# Side-chain changes in a minibinder against cutinase

The target was cutinase from Mycobacteriales.

Target sequence: MSCLIVAAAGLVAGGSTAGRTDAGAAPGCADVHVLFARGTVEDAPPLGLTGIAFGNAVRSRLANKSVRVEAIDYAASANFTNKLAFARTFVDGMKSAQRRVESIATTCPRTRIVVGGYSQGAALAGYTISSGYQIPQKYTQYSSYVPDPLPAGVAPHIAAVVEFAPPSARFIREAGAPPIQPQPVYAGRTVKYCIQGDTICNGAPLGGPNALHLLYSVNGMADQAADYVARHL

Starting binder sequence: SEEERNRLFEKYPDFWLGVLRFLVTNGDPEELKAFVRTYSPDDLEEAIRLMREVFAENGLSRKFGRFERAIA

Backbone model:
Amino acid sequence: MSCLIVAAAGLVAGGSTAGRTDAGAAPGCADVHVLFARGTVEDAPPLGLTGIAFGNAVRSRLANKSVRVEAIDYAASANFTNKLAFARTFVDGMKSAQRRVESIATTCPRTRIVVGGYSQGAALAGYTISSGYQIPQKYTQYSSYVPDPLPAGVAPHIAAVVEFAPPSARFIREAGAPPIQPQPVYAGRTVKYCIQGDTICNGAPLGGPNALHLLYSVNGMADQAADYVARHL
Amino acid sequence: SEEERNRLFEKYPDFWLGVLRFLVTNGDPEELKAFVRTYSPDDLEEAIRLMREVFAENGLSRKFGRFERAIA
Repeated sequence: MSCLIVAAAGLVAGGSTAGRTDAGAAPGCADVHVLFARGTVEDAPPLGLTGIAFGNAVRSRLANKSVRVEAIDYAASANFTNKLAFARTFVDGMKSAQRRVESIATTCPRTRIVVGGYSQGAALAGYTISSGYQIPQKYTQYSSYVPDPLPAGVAPHIAAVVEFAPPSARFIREAGAPPIQPQPVYAGRTVKYCIQGDTICNGAPLGGPNALHLLYSVNGMADQAADYVARHL
Repeated sequence: SEEERNRLFEKYPDFWLGVLRFLVTNGDPEELKAFVRTYSPDDLEEAIRLMREVFAENGLSRKFGRFERAIA
């Protein structure tokens, strides 16, 4: 009942846009909806260079399906020296990603959702699908700000999770952030890419990126990720 | 090399991103030429050399060649 009303309203209001104009089952709903979080250092908001490359690669594999590529609304902050301000904007991004996933799952129940990210955005994607958070004892006063995990009913709608250059467990620990603990249901449909030598994702000590951290948009991994997505629809 | 990666990122971070933007978006060669002209000839030569080495080490010489031909 609610979907039919939303579909009718969507037909009138949705109109055609280049990224959403392929015929879907319901107006305003794509067959595949990519939610992508950009990294800190990429030029080309809102998706970033890796997000642009990945979105293009997904569209090219799915020419007979409607594909929407949407940037997750978050700051992608570089303000690492103010840990509380950084954490606040990052958690706001997690909430934004969760709201979009839940909204799409509710209003577009046949839509296949892909959650992806690059660098900081890959960490965001990982936290978005996490079971919970081991908030350090010294920060428990902020626990009410942290969102609940995605409900179990959302999982069937998420076809794939794609992470480019996700900060390693060592990086996350040494940065003082809680471990990223994805819900087990996503384990068989998550793919991660790390260029050999990329110190953000390879387990090196906490530090700044090197030039390899910028090659994901051009090195073929976005295409590999799109192939993975096509196999998991 | 790691030292070369660090030198490129330290000296020419915007150059690196500008080239990648061109390659990812199949950008306008005239805009690319205008972008590279913001660098002195000596800085441009060094930035290109460092980036070419990194691309070659990663099997991307053909893709870097697209950039080099676009600014020729």

All structures and binding effects here were computed rather than measured, and they may be mistaken.

## L to K at position 20, L to F at position 23

Carrying K20 and F23, the modelled complex appeared about as stable as the starting design, which served as the reference. In binder helix 2, L20 had rested against target L214 and V218. K20 lay against target L49 and V218 and hydrogen-bonded to the L214 backbone, while position 23 only grazed V218 with either residue.

Binder V54 gained a contact, but W16 lost target A211 and F55 lost target L215 and V218. Gains and losses may have cancelled, and neither change was kept.

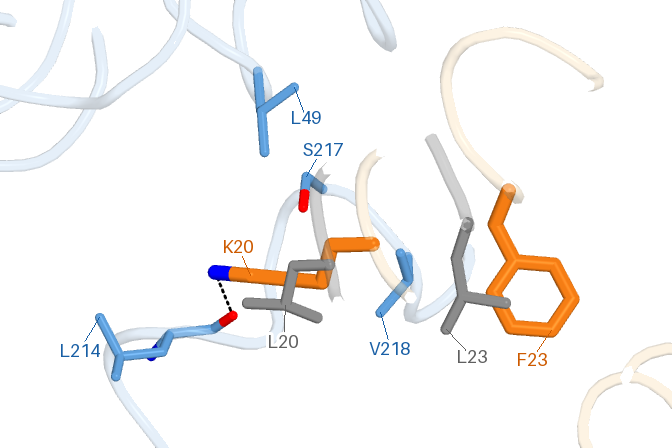
L to K at position 20 and L to F at position 23, with old side chains gray, new ones orange, and target L49, L214, S217 and V218 blue. Dashes in these pictures mark polar contacts in a single prediction; the discussion ignores those that don't recur across predictions.

## W to F at position 16, R to D at position 21

Consider F16 with D21: the pair was predicted to help binding. Both sat in binder helix 2. F16 reached target A211, L214 and L215 just as W16 had, so a smaller ring seemed sufficient for this nonpolar patch.

Position 21 stayed against target L49 but exchanged a salt bridge with target D43 for a nearby like charge, normally a penalty. Binder F55 also lost target L215 and V218. The contacts did not explain the improvement, and neither change could be credited alone. This variant became the reference.

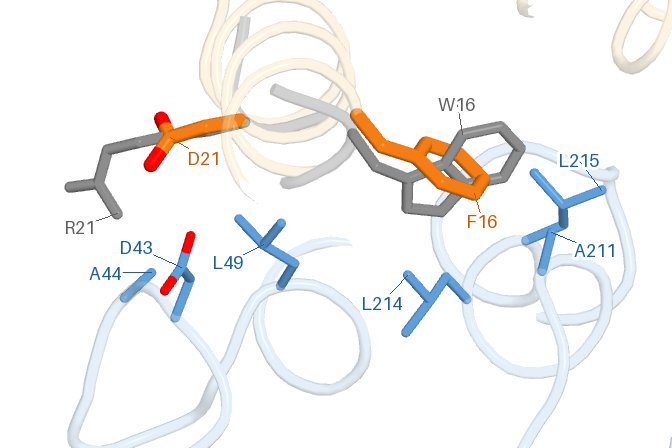
W to F at position 16 and R to D at position 21, with target D43, L49, A211, L214 and L215.

## L to K at position 17, V to L at position 24

Versus the reference, the variant with K17 and L24 was predicted to bind far worse. In binder helix 2, L17 had covered target L214, and V24 had fitted among target L49, I52 and S217.

The variant could not be placed reliably on the target, so its contacts were unknown. A charge beside a nonpolar surface, or extra bulk in a snug site, might have been responsible. The reference stood.

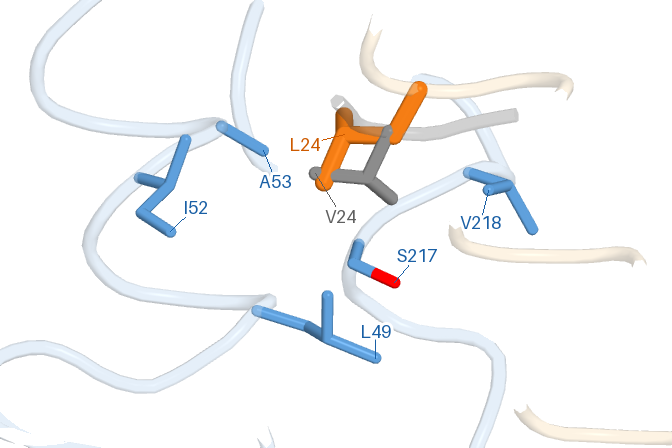
V to L at position 24, with target L49, I52, A53, S217 and V218.

## D to M at position 21, L to Q at position 23

In brief, M21 with Q23 seemed to hurt predicted binding severely. On binder helix 2, M21 kept the contact with target L49 and removed the like charge near target D43. Q23 settled against target V218, which L23 had only brushed. Target L49 gained binder L20 as a partner and lost binder V24.

These modest rearrangements did not account for so large a loss. Removing an apparent repulsion had not guaranteed a better design, and both changes were dropped.

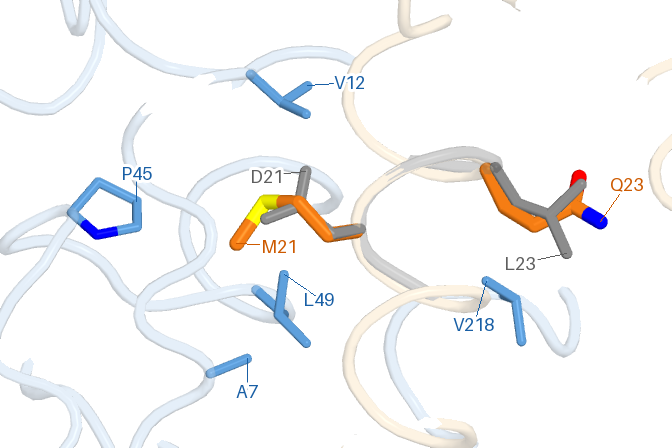
D to M at position 21 and L to Q at position 23, with target P45, L49 and V218 and the old binder overlaid on the new pose.

## N to G at position 26, L to F at position 50

According to the prediction, G26 with F50 likely enhanced binding. Position 26, in a binder loop, made no lasting target contact before or after. In helix 4, F50 just reached target A211, whereas L50 had lacked a steady partner.

More happened elsewhere: binder V54 met target A211, and F55 regained target L215 and V218, although R5 lost target L212 and F16 lost target L215. Glycine may have eased the turn, or the ring may have adjusted how helix 4 sat. Both changes were carried into the new reference.

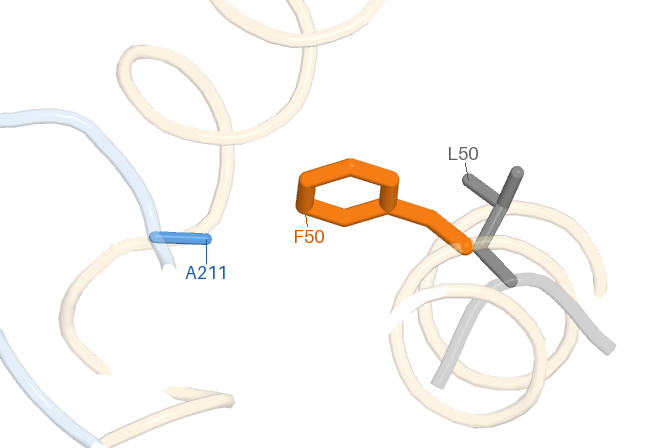
L to F at position 50, with target A211.

## D to L at position 21, K to V at position 63

With L21 and V63, the computed complex appeared less stable than the reference. Binder position 21 touched target L49 either way. In helix 5, K63 had lain along target V218 and hydrogen-bonded to its backbone, but V63 scarcely reached it.

Binder L60 also lost target V218, while F16 regained target L215. Valine's short side chain cannot donate a hydrogen bond, which offered a plausible explanation, though L21 may have contributed. Neither change was kept.

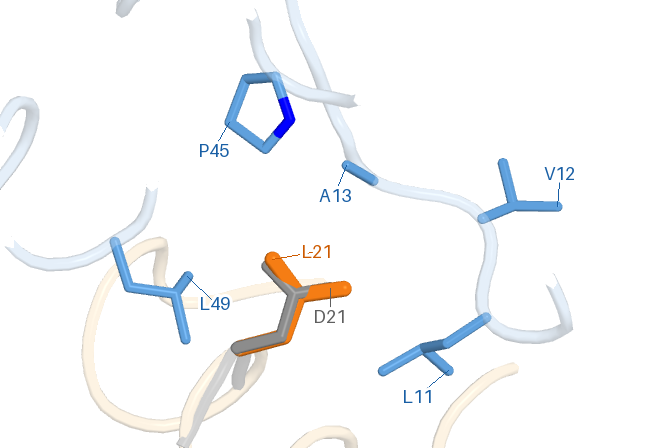
D to L at position 21, with target V12, P45 and L49 and the old binder overlaid on the new pose.

## L to Q at position 60, K to W at position 63

Take Q60 with W63: together they were predicted to hurt binding greatly. In binder helix 5, L60 had contacted target V218 and N219, beside the hydrogen bond from K63.

No dependable arrangement of the complex emerged. Making position 60 polar while replacing a flexible amine with a bulky ring may have disrupted this edge of the interface. The reference was retained.

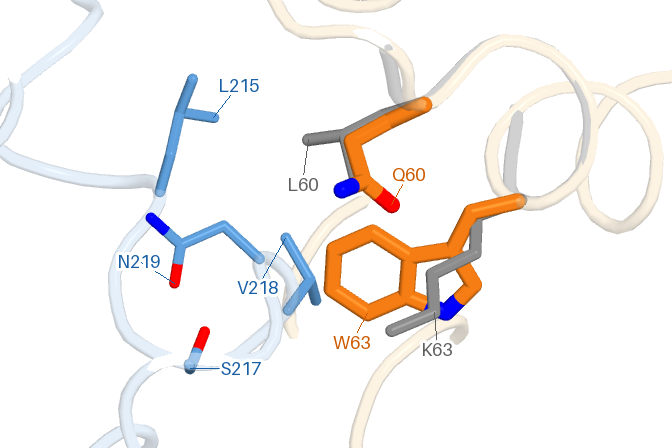
L to Q at position 60 and K to W at position 63, with target L215, V218 and N219 and the variant overlaid on the earlier pose.

## F to Q at position 16, L to V at position 60

Compared with the reference, the binder with Q16 and V60 was expected to bind worse. Q16 kept target L214 but lost A211, and V60 kept target N219 but lost V218. Binder L17 also came away from target L214.

New contacts from binder L23 to target V218 and from V54 to target L215 apparently did not compensate. Both changes removed nonpolar surface, so either could have mattered. They were discarded.

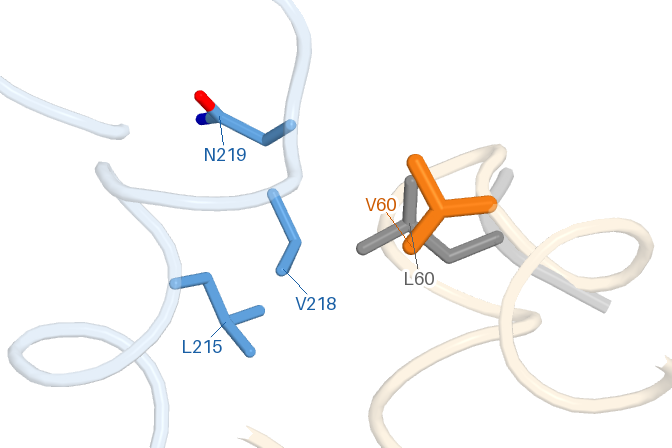
L to V at position 60, with target L215, V218 and N219.

## F to W at position 16, F to Y at position 50

In short, W16 with Y50 seemed to weaken modelled binding. Binder W16 touched target A211 and L214 as F16 had, and Y50, like F50, only skimmed target A211. Binder L17 lost target L214.

The larger ring may have displaced its neighbour, or the added hydroxyl may have been poorly accommodated, but the contacts could not distinguish these possibilities. Both phenylalanines stayed.

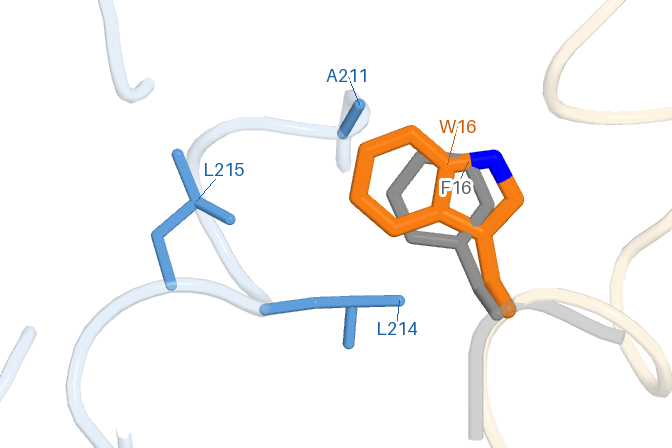
F to W at position 16, with target A211, L214 and L215.

## V to L at position 24, F to Y at position 55

Going by the calculation, L24 with Y55 likely diminished binding sharply. Binder L24 still met target L49 and I52 but reached A53 in place of S217. In helix 4, Y55 kept target L215 and lost V218, against which binder K63 also stopped packing.

Both variants containing L24 had fared far worse, suggesting limited room there. However, a hydroxyl near a nonpolar patch could also have been costly. The reference was unchanged.

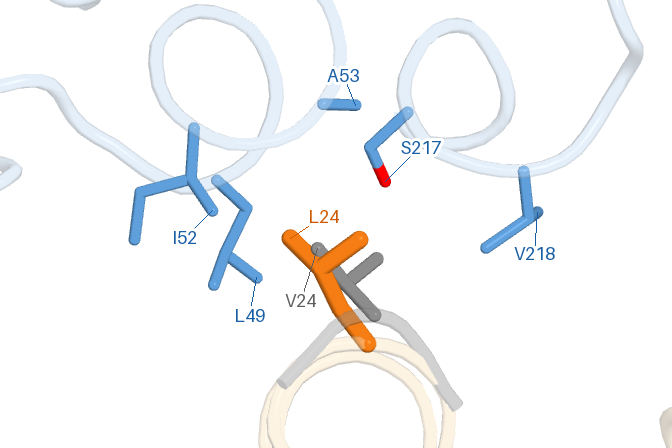
V to L at position 24, with target L49, I52, A53, S217 and V218.

## N to I at position 58, K to N at position 63

Carrying I58 and N63, the predicted complex appeared less stable than the reference. In binder helix 4, position 58 met target L215 with either side chain, and binder L20 gained that contact too.

N63 preserved the hydrogen bond to the target V218 backbone but no longer lay against the residue. This hinted that lysine's long carbon chain mattered alongside its amine, although I58 could have shared responsibility. Neither change was adopted.

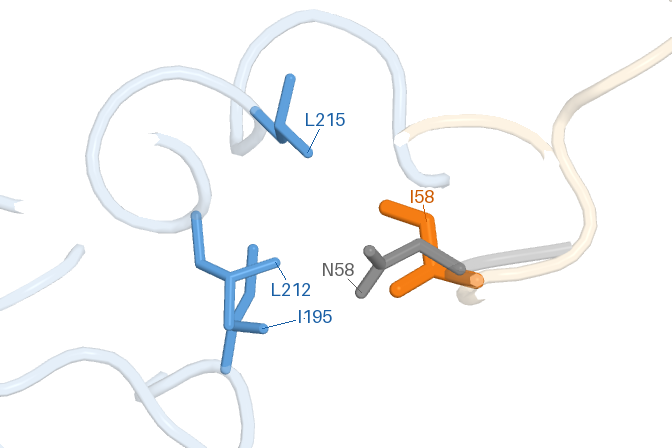
N to I at position 58, with target I195, L212 and L215.

## N to R at position 6, D to E at position 42

Now consider R6 with E42, which left predicted binding about the same. In binder helix 1, N6 had lightly touched target N210, whereas R6 hydrogen-bonded to the backbone of target G208 and P209. Binder position 42, in helix 4, had no steady target contact in either form.

Binder K63 lost its packing against target V218. That may have offset the new bonds, which also had to compete with water. The reference stayed.

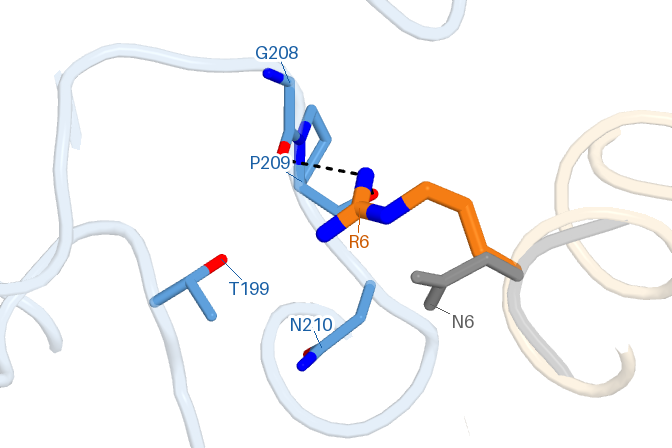
N to R at position 6, with target G208, P209 and N210 and the old binder overlaid on the new pose.

## F to Y at position 16, L to Y at position 17

Versus the reference, the variant with Y16 and Y17 was computed to bind about equally well. Y16 retained target A211 and L214, added L215 and hydrogen-bonded to the A211 backbone. Where L17 had met only target L214, Y17 also reached target E42, D43 and L49 and bonded to the D43 backbone. Binder L60 gained target L215.

The richer interface brought no clear advantage, perhaps because stripping water from polar groups cost what the contacts returned. The changes were not carried forward.

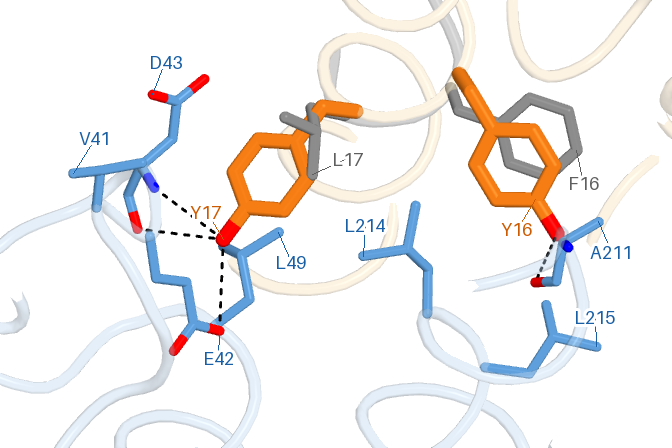
F to Y at position 16 and L to Y at position 17, with target E42, D43, L49, A211, L214 and L215.

## T to M at position 25, F to Y at position 55

Put briefly, M25 with Y55 seemed to damage predicted binding badly. In binder helix 2, T25 had made glancing contact with target L49 and I52, while F55 had covered target L215 and V218.

The variant's placement was too uncertain to yield contacts. Y55 had now featured in two large losses, casting suspicion on its hydroxyl, although it was never tested alone. Both changes were set aside.

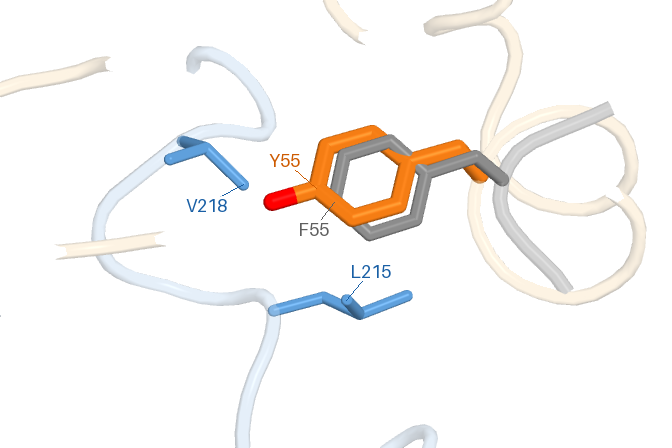
F to Y at position 55, with target L215 and V218 and the variant overlaid on the earlier pose.

## F to M at position 9, T to N at position 25

By the model's account, M9 with N25 likely diminished binding. In binder helix 1, F9 had spanned target P209, N210, A211 and L214, but M9 kept only A211 and L214. N25 remained marginal to target L49 and I52.

Binder F16 gained target L215 and L23 gained target V218, which L60 lost. Aromatic rings often stack well on proline, so losing that pairing was a possible cause. The reference held.

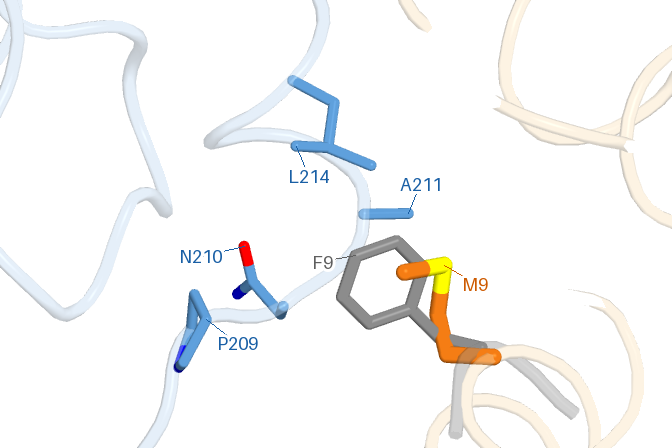
F to M at position 9, with target P209, N210, A211 and L214.

## N to A at position 6, D to Y at position 21

With A6 and Y21, the modelled complex appeared less stable than the reference. A6 gave up a faint contact with target N210. Y21 kept target L49 and added P45, while binder K63 ceased to lie against target V218.

M, L and Y at position 21 had all accompanied losses. Aspartate may have suited that spot for reasons the contacts did not reveal, but each variant carried another change. N6 and D21 were retained.

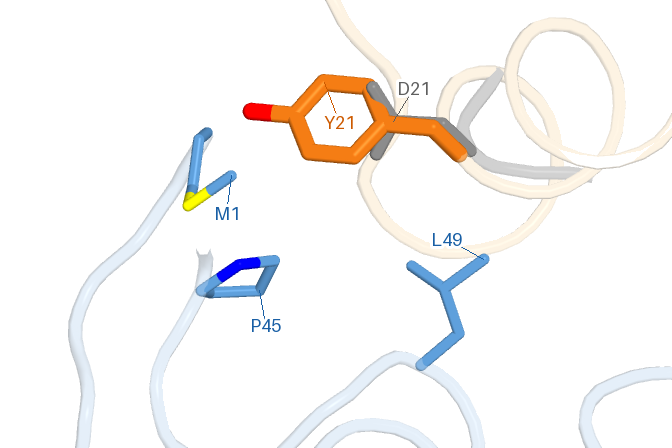
D to Y at position 21, with target M1, P45 and L49.

## F to V at position 16, L to M at position 17

Turn to V16 with M17: this pair was predicted to hurt binding. Binder F16 had covered target A211 and L214, whereas V16 hardly reached L214. M17 kept target L214 and added D43.

Binder D21 again came near the like charge of target D43, and L60 lost target V218. As with glutamine earlier, giving up the ring at position 16 may have left the patch poorly covered. Neither change was kept.

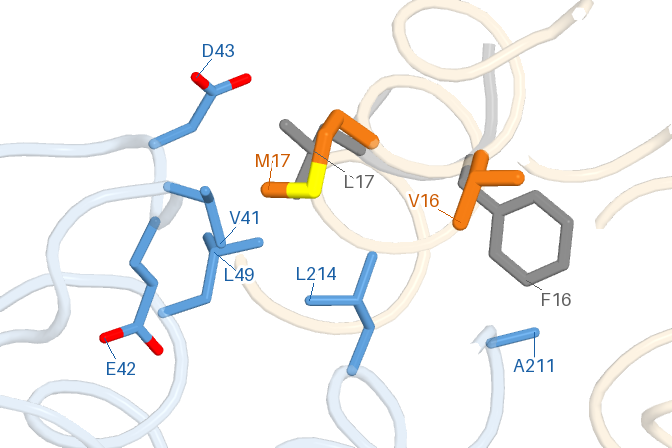
F to V at position 16 and L to M at position 17, with target D43, L49, A211 and L214.

## N to S at position 6, V to W at position 54

Against the reference, the variant with S6 and W54 was expected to bind far worse. S6 lost the slight contact with target N210. In binder helix 4, V54 had touched target A211, and W54 extended to target L212 and L215 as well.

The binder shifted on the target. Its F16, L23 and L60 gained contacts, but F9 lost target N210, and both F9 and L17 lost target L214. The large ring may have acted as a wedge. The variant was discarded.

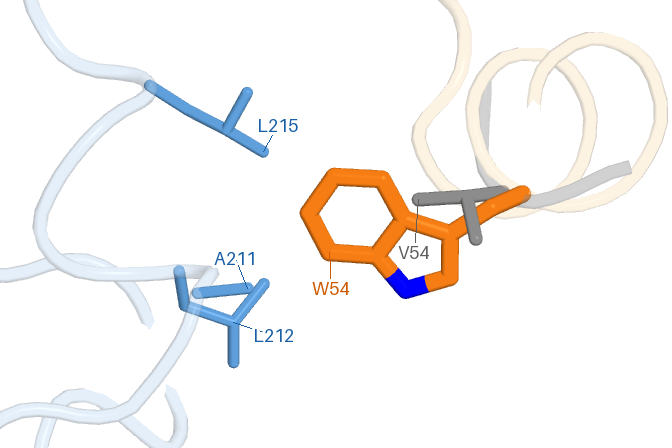
V to W at position 54, with target A211, L212 and L215 and the old binder overlaid on the new pose.

## The final design

The best design carried W to F at position 16, R to D at position 21, N to G at position 26 and L to F at position 50. It was predicted to bind far better than the start, with a confidently modelled interface.

Final binder sequence: SEEERNRLFEKYPDFFLGVLDFLVTGGDPEELKAFVRTYSPDDLEEAIRFMREVFAENGLSRKFGRFERAIA

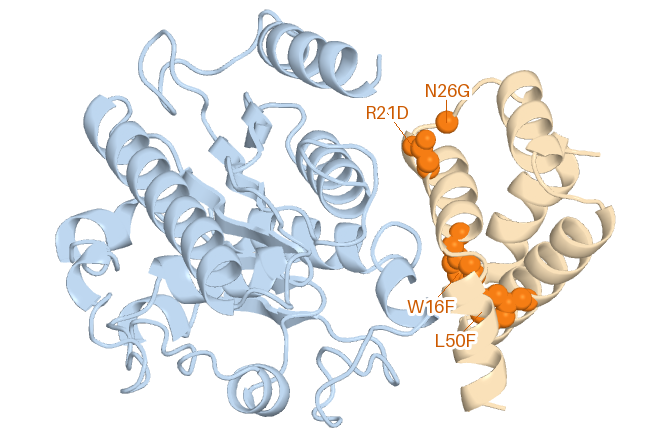
The whole final complex, with the target pale blue, the binder pale orange and side chains that differ from the start as orange spheres.

## What this target wanted from a binder

The predictions favored closely fitted, mostly nonpolar coverage of target A211, L214, L215 and V218, extending to L49 and I52. Because changes came in pairs, preferences at single positions remained inferences.

Binder F9, F16, L17 and L20 surrounded target L214. Rings were favored at positions 9 and 16, and tyrosines at 16 and 17 together were tolerated. Compact valines suited positions 24 and 54. Binder F55, N58 and L60 covered target L215, V218 and N219, with nonpolar side chains preferred at 55 and 60. Position 63 did best with lysine, which supplied both packing and a hydrogen bond to the target backbone. D21, G26 and F50 belonged to the favored design despite little direct contact.

The predictions disfavored variants with extra bulk at binder positions 24 or 54, a hydroxyl at 55, lysine at 17, no ring at 9 or 16, or replacements for D21, L60 or K63. Added hydrogen bonds and contacts did not reliably improve predicted binding, so preserving the fit around target L214 and V218 appeared the better guide.